# Replacements in an antibody Fv against a DUF2007 protein

The target is a DUF2007 domain-containing protein from Bacteroidota, and the sequence used here may be a single domain of it. The site spans helices, a strand, nearby loops and the C-terminal tail, mixing hydrophobic patches with charged side chains.

Target sequence: MKDNWVKIYSSVDFYKVEITQAVLKDQEIESVILNKRDSTYLFGEVELYVATDNVLKSKQIISNNDL

Starting Fv: VH: EVQLVESGGGLVQPGGSLRLSCAASGFTFRYAIMNWVRQAPGKGLEWVGEIIGVSKSVTTHYAESVKGRFTISRDDSKNSLYLQMNSLKTEDTAVYYCARERFQYRLDFSATSTFDPWGQGTTVTVSS VL: DIVMTQTPLSLSVTPGQPASISCKSSQSLFSSNGNAYFNWVLQKPGQSPQRLIYELSNRDSGVPDRFSGSGSGTDFTLKISRVEAEDVGVYYCMQTLRLPTFGQGTKLEIK

The two are predicted to dock like this:
């Protein structure tokens, strides 16, 4: 359910969001990518979501990997 | 301490080839997006290319001035970035820097990307 | 490619005086969320480039508060409120919205 998911990261570059998701996956944290970029006008960002229970852990993992 | 050290520069004749290396330490190299930037003598900075660091796909992008002649590669087991330069021209004469692209984490979403750190550079001279 | 145009290309400043460097981009560097894909890079004499300001206005660690960055749309400014001898070098603006490009650089010297 979307109301249990929190945005923890975003970028205009899909690959940066993908790398962040890979970092979390290596630590067995599920995440969902939502691409809000408009392909015609190239505005908006790609977003990464984790379950609410994983927000603090995910932020720590990202910080520890010095992305 | 995050550190990038370039090597492999030297003197080469036009039409020749040269392979540069960048040794990385102090961060998880396989996650990093890595870039090459060059600086011709007395000139400004020119982006050369990038290589994306995710294990399921490896993607490169190049400046138009080097496309088809330069190839960026990486060896994640050796924490090393490479630049293979073929069909070299005198205008390729420059100091070549490697740089790590940082995402600069923020609460709830990323900062934009930036280059930090930069290596100390290795000099390539293309001359007869 | 996004073209970055700096002015002036050379700046000679008396110590203690302010300095201002402008950079214009060929298209907006802001995402719809307001994130600015704009940076300032400093290359001191004889050194490799180093990050100075990221994401428009954030000073890197160790950068004095006399440095400030600002901008909107396509117009960006780096200001140094009181120039000191250690500030000499070449300042580059840089965008990361697309494939990275740099301005031509502004050489700052002390009179």
């Amino acid at each position: 359910m979307k109301d249990n998911w929190v945005k923890i990261y975003s970028s205009v570059d899909f690959y940066k969001v993908e790398i962040t998701q890979a970092v979390l996956k290596d630590q067995e944290i599920e995440s969902v990518i939502l691409n809000k970029r408009d392909s015609t006008y190239l505005f908006g960002e790609v977003e990464l979501y984790v379950a609410t229970d994983n927000v603090l852990k995910s932020k720590q993992i990202i910080s520890n990997n010095d992305l | 301490e995050v550190q990038l050290v370039e090597s492999g520069g030297g003197l080469v004749q036009p039409g020749g080839s040269l392979r540069l290396s960048c040794a990385a330490s102090g961060f998880t190299f396989r996650y990093a997006i890595m870039n090459w930037v060059r600086q011709a003598p007395g000139k400004g900075l020119e982006w050369v290319g990038e290589i994306i660091g995710v294990s399921k796909s490896v993607t490169t992008h190049y400046a138009e001035s080097v496309k088809g002649r330069f190839t960026i590669s990486r060896d994640d087991s050796k924490n090393s970035l490479y630049l293979q330069m073929n069909s070299l021209k005198t205008e390729d004469t420059a100091v070549y820097y490697c740089a790590r692209e940082r995402f600069q984490y923020r609460l709830d979403f990323s900062a934009t990307s930036t280059f930090d750190p930069w290596g100390q550079g290795t000099t390539v001279t293309v001359s007869s | 490619d996004i073209v970055m145009t700096q002015t002036p290309l050379s700046l000679s400043v008396t110590p203690g005086q302010p300095a201002s460097i402008s950079c214009k981009s060929s298209q907006s560097l802001f995402s719809s969320n307001g994130n600015a894909y704009f940076n300032w890079v400093l290359q001191k004499p004889g050194q490799s480039p180093q990050r100075l300001i990221y994401e428009l206005s954030n000073r890197d660690s160790g950068v004095p508060d006399r440095f400030s960055g600002s901008g909107s749309g396509t117009d960006f400014t780096l200001k140094i409120s009181r120039v000191e001898a250690e500030d000499v070098g070449v300042y580059y603006c840089m965008q990361t919205l697309r494939l990275p490009t740099f301005g031509q650089g502004t050489k700052l010297e002390i009179k």

All structures and outcomes here come from computational prediction, and none is measured experimentally. Numbering runs sequentially along each chain, following no antibody scheme. Binder residues are marked VH or VL, and unmarked residues belong to the target.

In the starting model, CDR-H1 meets I19, V23 and D26, CDR-H2 lies against Y15, and CDR-H3 reaches Y9, K16 and the tail at D66 and L67. VL covers the loops around V12 and E45. Each variant is made from, and compared with, the best design so far, called the working design.

## 1. VH S55Y

VH S55, in CDR-H2, has no consistent contact with the target. With tyrosine there, the variant scores about level with the working design, which stays as it is. The new ring rests on A22 and the residue hydrogen bonds to its backbone. This added contact may be too exposed to repay the cost of holding a larger side chain still.

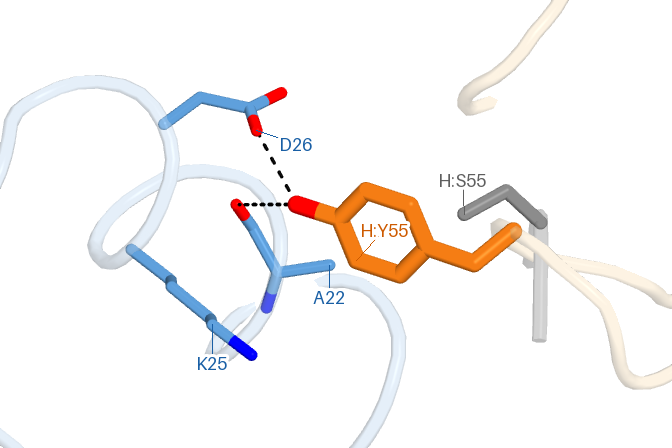
VH S55Y with A22, K25 and D26, showing the old side chain in gray, the new one in orange and target residues in blue. Throughout, dashed lines are the polar contacts of just the one model drawn; a bond that most other predictions lack is treated as absent in the text.

## 2. VH Y31V/VL Y37F

VH Y31 in CDR-H1 lies against V23 and L67 and hydrogen bonds to D26, while VL Y37 in CDR-L1 covers V12. The pair scores below the working design and is dropped. The model cannot place this Fv with confidence. Valine lacks the reach of a ring and phenylalanine lacks the hydroxyl, so either loss could be responsible.

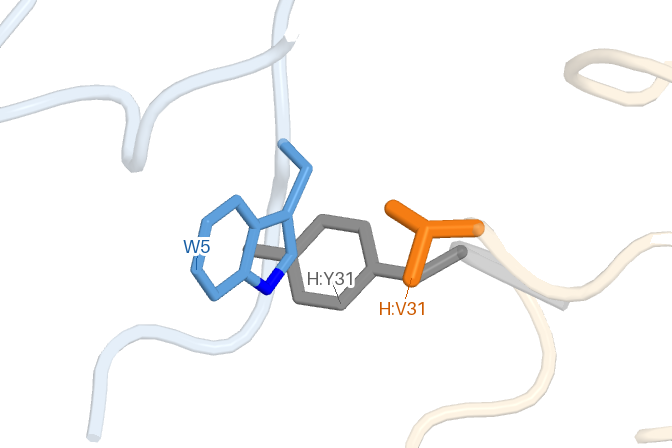
VH Y31V with W5, the previous binder superposed on the new pose.

## 3. VH G53E/D108S

VH G53 in CDR-H2 only grazes I19, and VH D108 in CDR-H3 has no lasting partner on the target. This variant scores far above the starting Fv and becomes the working design.

Local contacts do not explain the gain: VH E53 still just grazes I19, and VH S108 remains unengaged. Elsewhere, VL S32 gains a main-chain hydrogen bond with F43. A change in loop shape or charge distribution is plausible, but neither replacement can be credited alone.

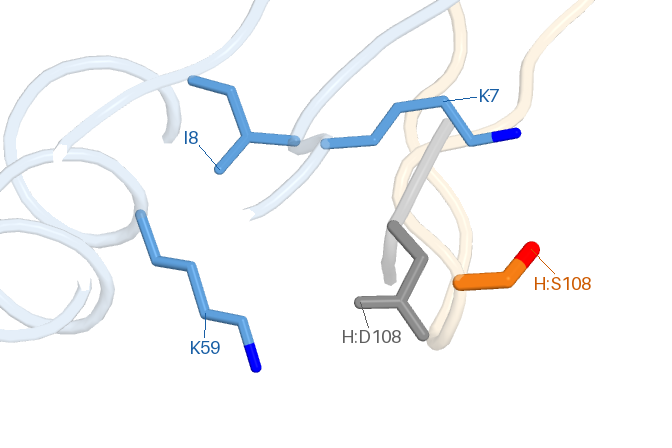
VH D108S with K7, I8 and K59.

## 4. VH S113W

In the working design, VH S113 of CDR-H3 hydrogen bonds to K16. Tryptophan scores below serine here and is not kept.

The indole sits against Y9, K16 and I19, with a hydrogen bond to Y9, and VL N33 and VL N35 gain bonds to E47 and S10, respectively. However, VH F103 trades its contact with K16 for one with I62, and VH T28 loses a bond to N65. The bulky ring seems to rearrange its surroundings at a cost that the new contacts do not cover.

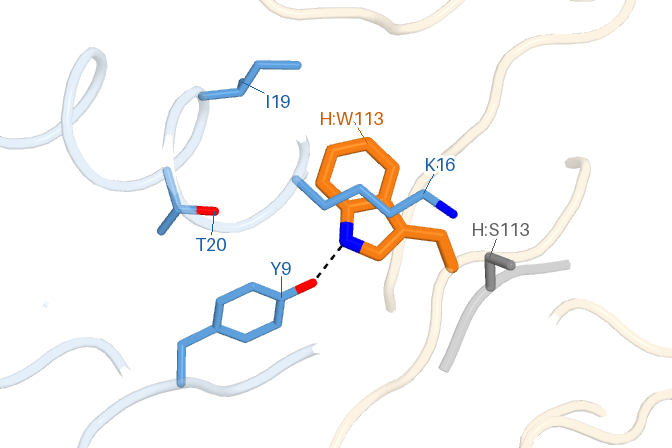
VH S113W with Y9, K16, I19 and T20.

## 5. VH R102Y/VL Y37G

VH R102 in CDR-H3 forms a salt bridge with D66, hydrogen bonds to the backbone of L67 and uses its own backbone to bond with K16. VL Y37 now covers V12 and hydrogen bonds to both the V12 backbone and E45. Replacing the two gives a variant that scores far below the working design and is discarded. No reliable pose emerges. Losing the charge at the tail, the ring over V12, or both probably leaves the Fv poorly anchored.

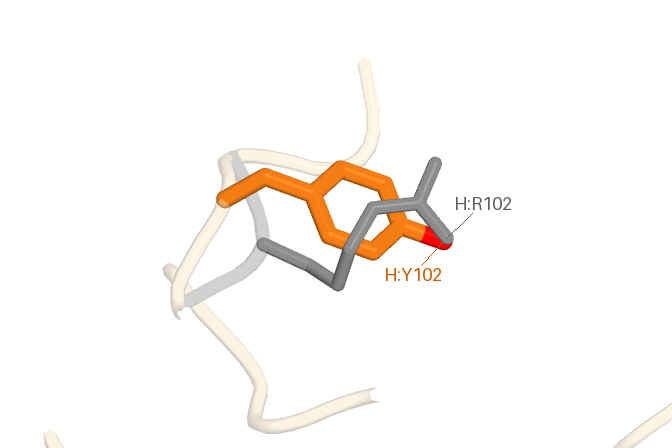
VH R102Y, with the previous binder superposed on the new pose.

## 6. VH T59F/R102K

VH T59 in CDR-H2 touches Y15, and VH R102 engages K16, D66 and L67. The variant scores far below the working design, so both original residues stay. Its placement on the target is uncertain. Lysine keeps the charge but not arginine's broad array of hydrogen bond donors, and phenylalanine may crowd Y15. The two effects cannot be separated.

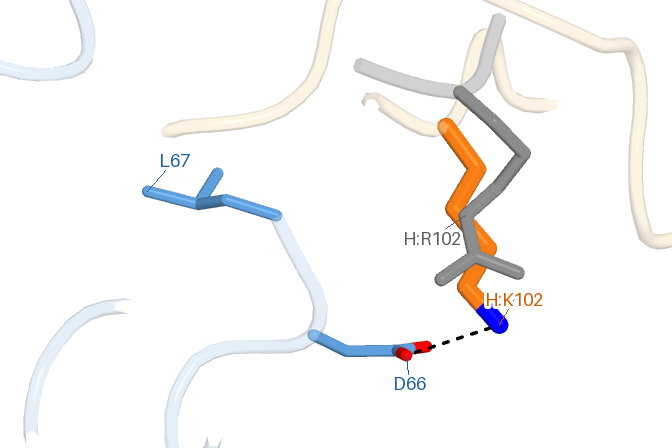
VH R102K with D66 and L67.

## 7. VH F103G

The ring of VH F103 in CDR-H3 nestles among Y9, K16, I19 and L67, and its backbone hydrogen bonds to that of L67. Glycine scores above phenylalanine and is carried forward.

VH G103 pairs its backbone with those of both D66 and L67, and VH R100 and VH R102 now press against D66. Meanwhile K16 loses its contacts with VH I33 and VH E101, including the salt bridge to the latter. Glycine's small size and flexibility likely let the loop fit the tail more closely, which appears to outweigh the lost packing.

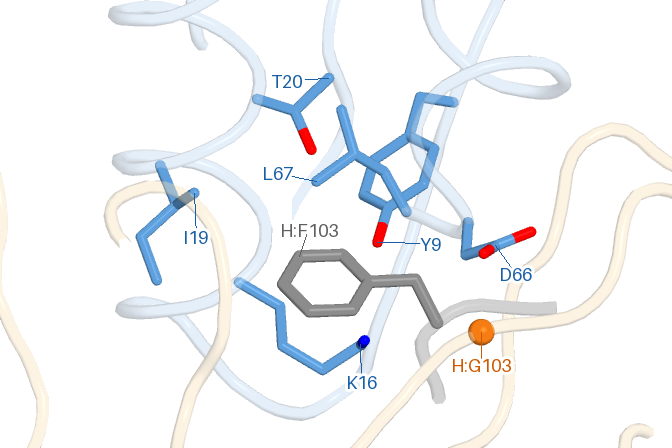
VH F103G with Y9, K16, I19, T20, D66 and L67.

## 8. VH I52L/VL Y37L

VH I52 in CDR-H2 leans on Y15, while VL Y37 holds V12 and E45. The double leucine variant scores far below the working design and is set aside. The model finds no dependable pose. Leucine cannot make tyrosine's side-chain hydrogen bonds, and its branching may suit Y15 less well than isoleucine's, though neither explanation is tested alone.

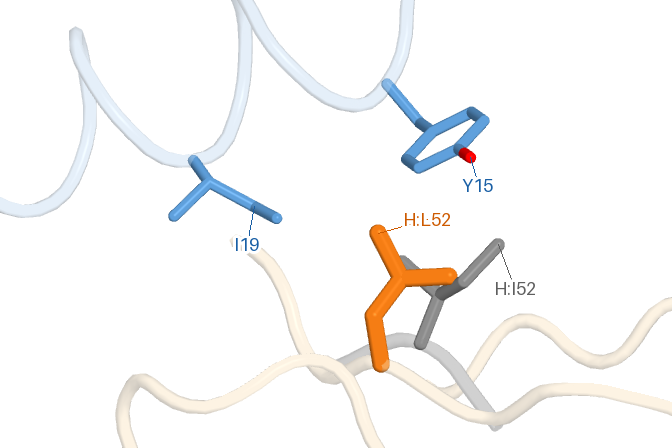
VH I52L with Y15 and I19.

## 9. VH Y31E

VH Y31 now rests on V23 and N65. With glutamate in its place, the Fv scores far below the working design, and tyrosine stays. This single replacement is enough to leave the pose unresolved. A carboxylate is probably a poor substitute for a broad ring beside hydrophobic V23, and it may also be repelled by nearby D26.

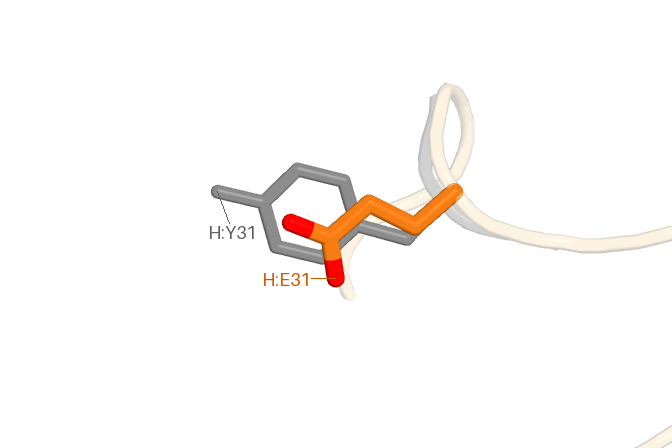
VH Y31E, with the previous binder overlaid on the new pose.

## 10. VH G103T/F109Y

VH G103 makes main-chain hydrogen bonds with D66 and L67, and VH F109, further along CDR-H3, lies against I8 and K59. The combination scores far below the working design and is dropped.

VH T103 touches Y9 and L67 and hydrogen bonds to Y9, K16 and the L67 backbone, but the main-chain pairing with the tail is gone. VH Y109 shifts to K7 and bonds to S10 through its backbone. The new bonds may be poor compensation for the earlier fit, although either replacement could carry the penalty.

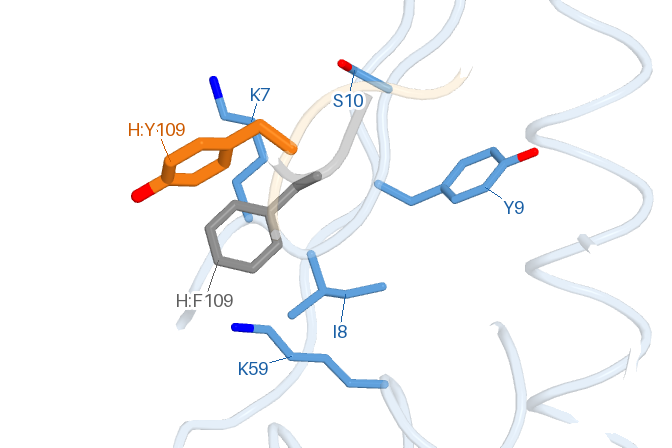
VH F109Y with K7, I8, Y9, S10 and K59.

## 11. VH G103Y/Y105D

VH G103 pairs with the tail backbone, and its CDR-H3 neighbor VH Y105 touches K59. This variant scores far below the working design, which is retained.

VH Y103 meets Y9 and L67 without the backbone pairing, VH D105 has no stable contact, and VH E101 returns to K16. A side chain at VH position 103 may hold the tail away, while aspartate may be too short to take over the role of VH Y105, despite the positive charge on K59.

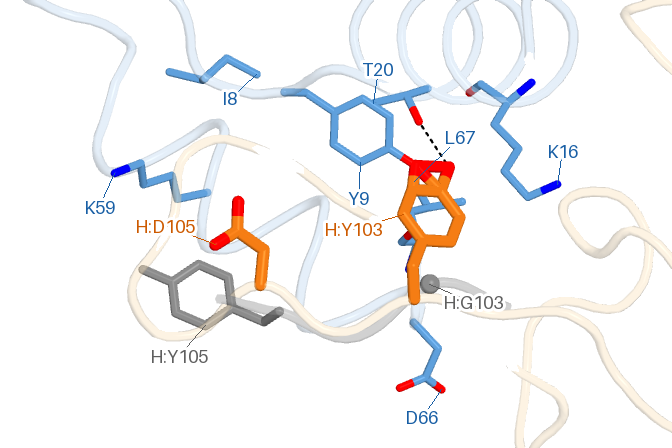
VH G103Y/Y105D with I8, Y9, K16, T20, K59, D66 and L67.

## 12. VH V54Y

VH V54 in CDR-H2 sits against E18 on the helix. Tyrosine scores below valine and is not adopted. The ring contacts I19 instead of E18, and across the interface VL R98 loses touch with L42. That distant loss suggests that the larger side chain shifts how the Fv sits on the target.

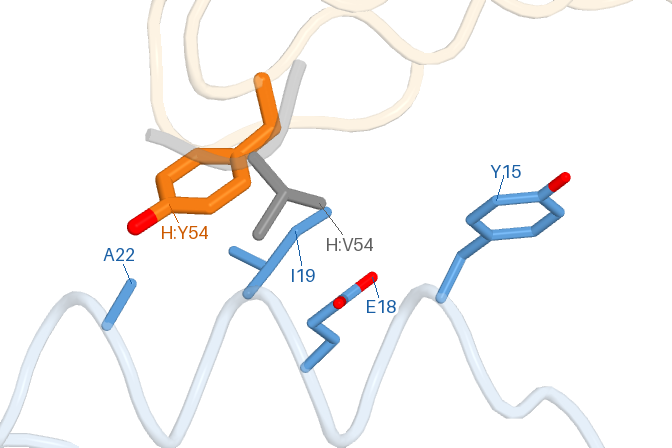
VH V54Y with Y15, E18, I19 and A22.

## 13. VH T59Y/F109W

VH T59 contacts Y15, and VH F109 contacts I8 and K59. Enlarging both yields a variant that scores far below the working design and is discarded.

VH Y59 still touches Y15. VH W109 keeps I8, gives up K59 and adds a main-chain hydrogen bond with S10. These modest changes do not account for so large a drop, though excess bulk at either position is a possible cause.

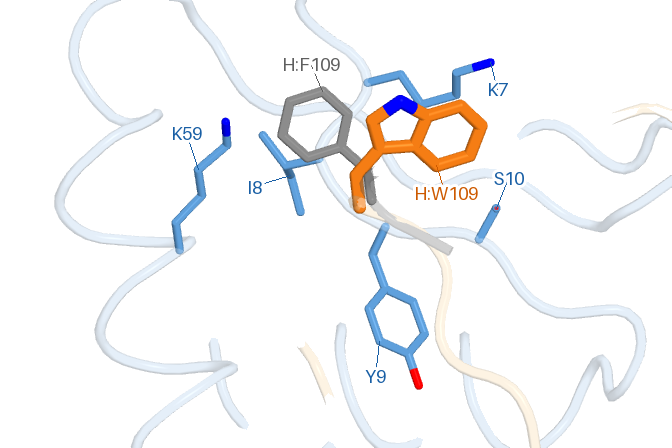
VH F109W with K7, I8, Y9, S10 and K59.

## 14. VH G103P

VH G103 holds D66 and L67 through its backbone. Proline scores far below glycine, so the working design is unchanged. No trustworthy pose is predicted. Proline has no amide hydrogen to donate and restricts backbone angles, which likely prevents the loop from pairing with the tail. Here the effect belongs to this position alone.

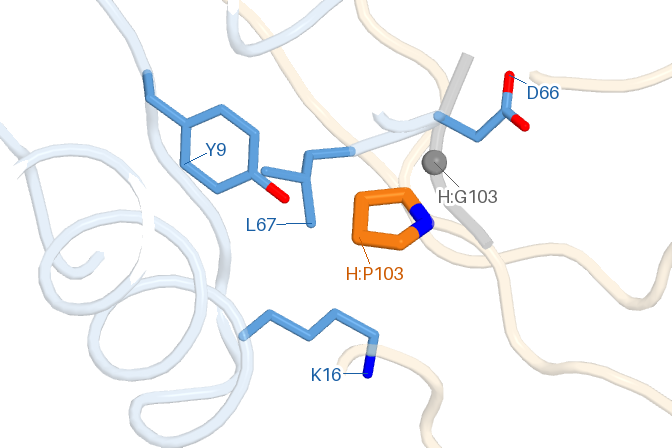
VH G103P with Y9, K16, D66 and L67.

## 15. VL Y37K

VL Y37 lies over V12, hydrogen bonding to its backbone and to E45. The lysine variant scores far below the working design and is not kept. The model cannot settle on a pose. Lysine could in principle pair with E45, but a flexible charged chain apparently cannot replace a rigid ring that covers V12 and positions a hydroxyl.

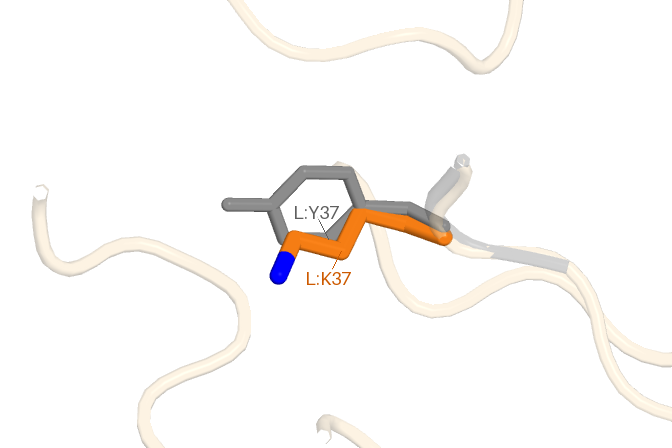
VL Y37K, with the previous binder overlaid on the new pose.

## 16. VH G103R/F109V

VH G103 is bonded to the backbone of D66 and L67, while VH F109 rests on I8 and K59. Together the replacements score far below the working design, and neither is retained.

VH R103 lies against Y9 and L67, with no backbone pairing and no salt bridge to D66, and VH E101 again touches K16. VH V109 meets K7 and I8 and pairs with the S10 backbone. The resemblance to variant 11 points to the lost tail pairing, though valine may contribute.

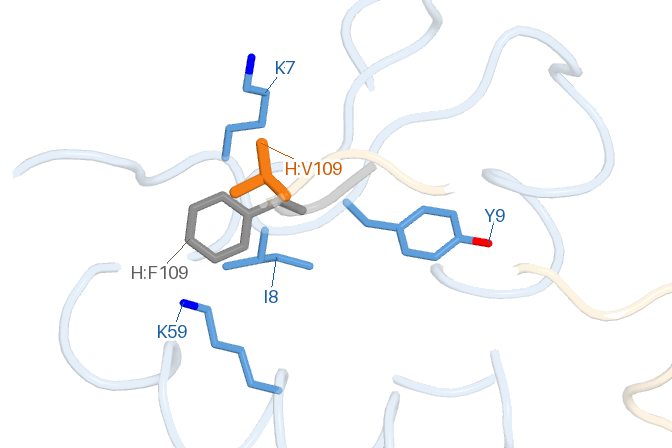
VH F109V with K7, I8, Y9 and K59.

## 17. VH T28Y/VL N33Y

VH T28 in CDR-H1 only brushes N65, and VL N33 in CDR-L1 sits against E45. With two tyrosines, the Fv scores far below the working design, which stands.

VH Y28 remains marginal, whereas VL Y33 touches E45 and E47 and hydrogen bonds to E47. The VH F109 backbone gains a bond to S10. In exchange, VH R100 loses its packing against D66, VH G103 its bond with L67, and VL N35 its bond to E45. One or both rings may displace the target from its previous fit.

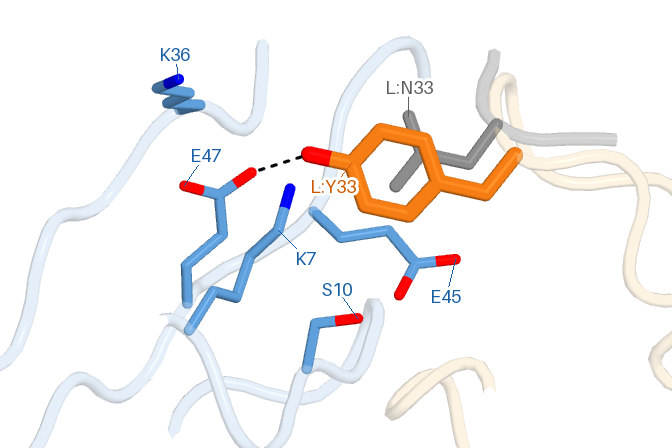
VL N33Y with K7, S10, K36, E45 and E47.

## 18. VH F109G/VL N33S

VH F109 lies against I8 and K59, and VL N33 against E45. The variant with both made smaller scores above the working design and takes its place.

VH G109 only skims I8, Y9 and S10, while VL S33 hydrogen bonds to E45. The bonds from VH G103 to L67 and from VL Y37 to E45 are lost. Glycine may let CDR-H3 settle beside the strand, and serine may suit the carboxylate better, but their contributions are not separated.

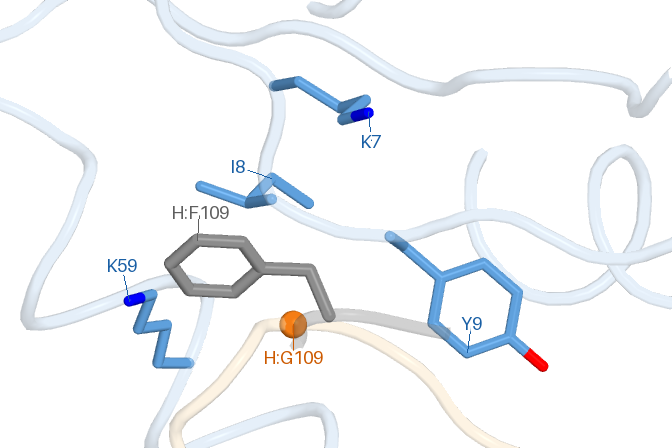
VH F109G with K7, I8, Y9 and K59.

## The resulting design

The best design is variant 18, which carries VH G53E/F103G/D108S/F109G and VL N33S. It scores far above the starting Fv, and its predicted interface is moderately confident.

Final Fv: VH: EVQLVESGGGLVQPGGSLRLSCAASGFTFRYAIMNWVRQAPGKGLEWVGEIIEVSKSVTTHYAESVKGRFTISRDDSKNSLYLQMNSLKTEDTAVYYCARERGQYRLSGSATSTFDPWGQGTTVTVSS VL: DIVMTQTPLSLSVTPGQPASISCKSSQSLFSSSGNAYFNWVLQKPGQSPQRLIYELSNRDSGVPDRFSGSGSGTDFTLKISRVEAEDVGVYYCMQTLRLPTFGQGTKLEIK

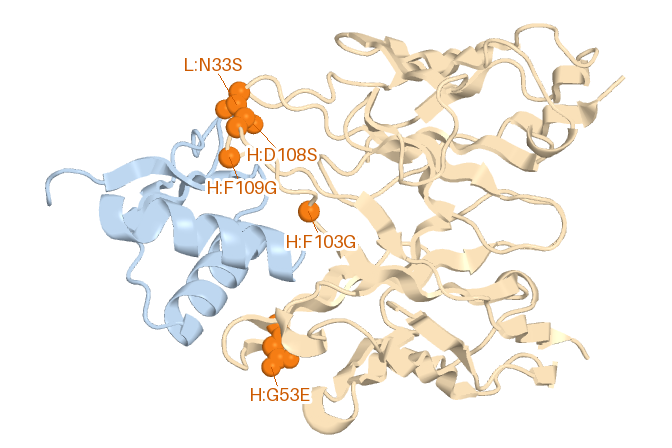
The whole final complex, with the target in pale blue, the binder in pale orange and side chains that differ from the start as orange spheres.

## What this target wants from a binder

At the tail, the predictions favor positive charge and an unobstructed backbone: VH R100 and VH R102 form salt bridges with D66, and VH G103 pairs with its main chain. Glycine there scores above phenylalanine and proline in direct comparisons. Along the strand, VH Y105 supplies a ring against I8, Y9 and the adjacent helical residues K59 and I62.

The predictions also favor keeping tyrosine at VH position 31, over V23, and at VL position 37, over V12. Every variant that replaces either scores lower, and a charged replacement alone is enough to unsettle the pose. On the helix, the best model keeps VH R30 opposite D26 and compact, branched side chains at VH I33, VH I52, VH V54 and VH T59, facing Y15, E18 and I19.

Small residues at VH positions 108 and 109, glutamate at VH position 53 and a serine facing E45 at VL position 33 are favored too, though only as tested in pairs. The main thing to avoid is added bulk: no variant that introduces an aromatic ring scores above its working design, even when it adds contacts. Predicted binding here benefits from keeping the anchoring tyrosines and making room in the loops around them.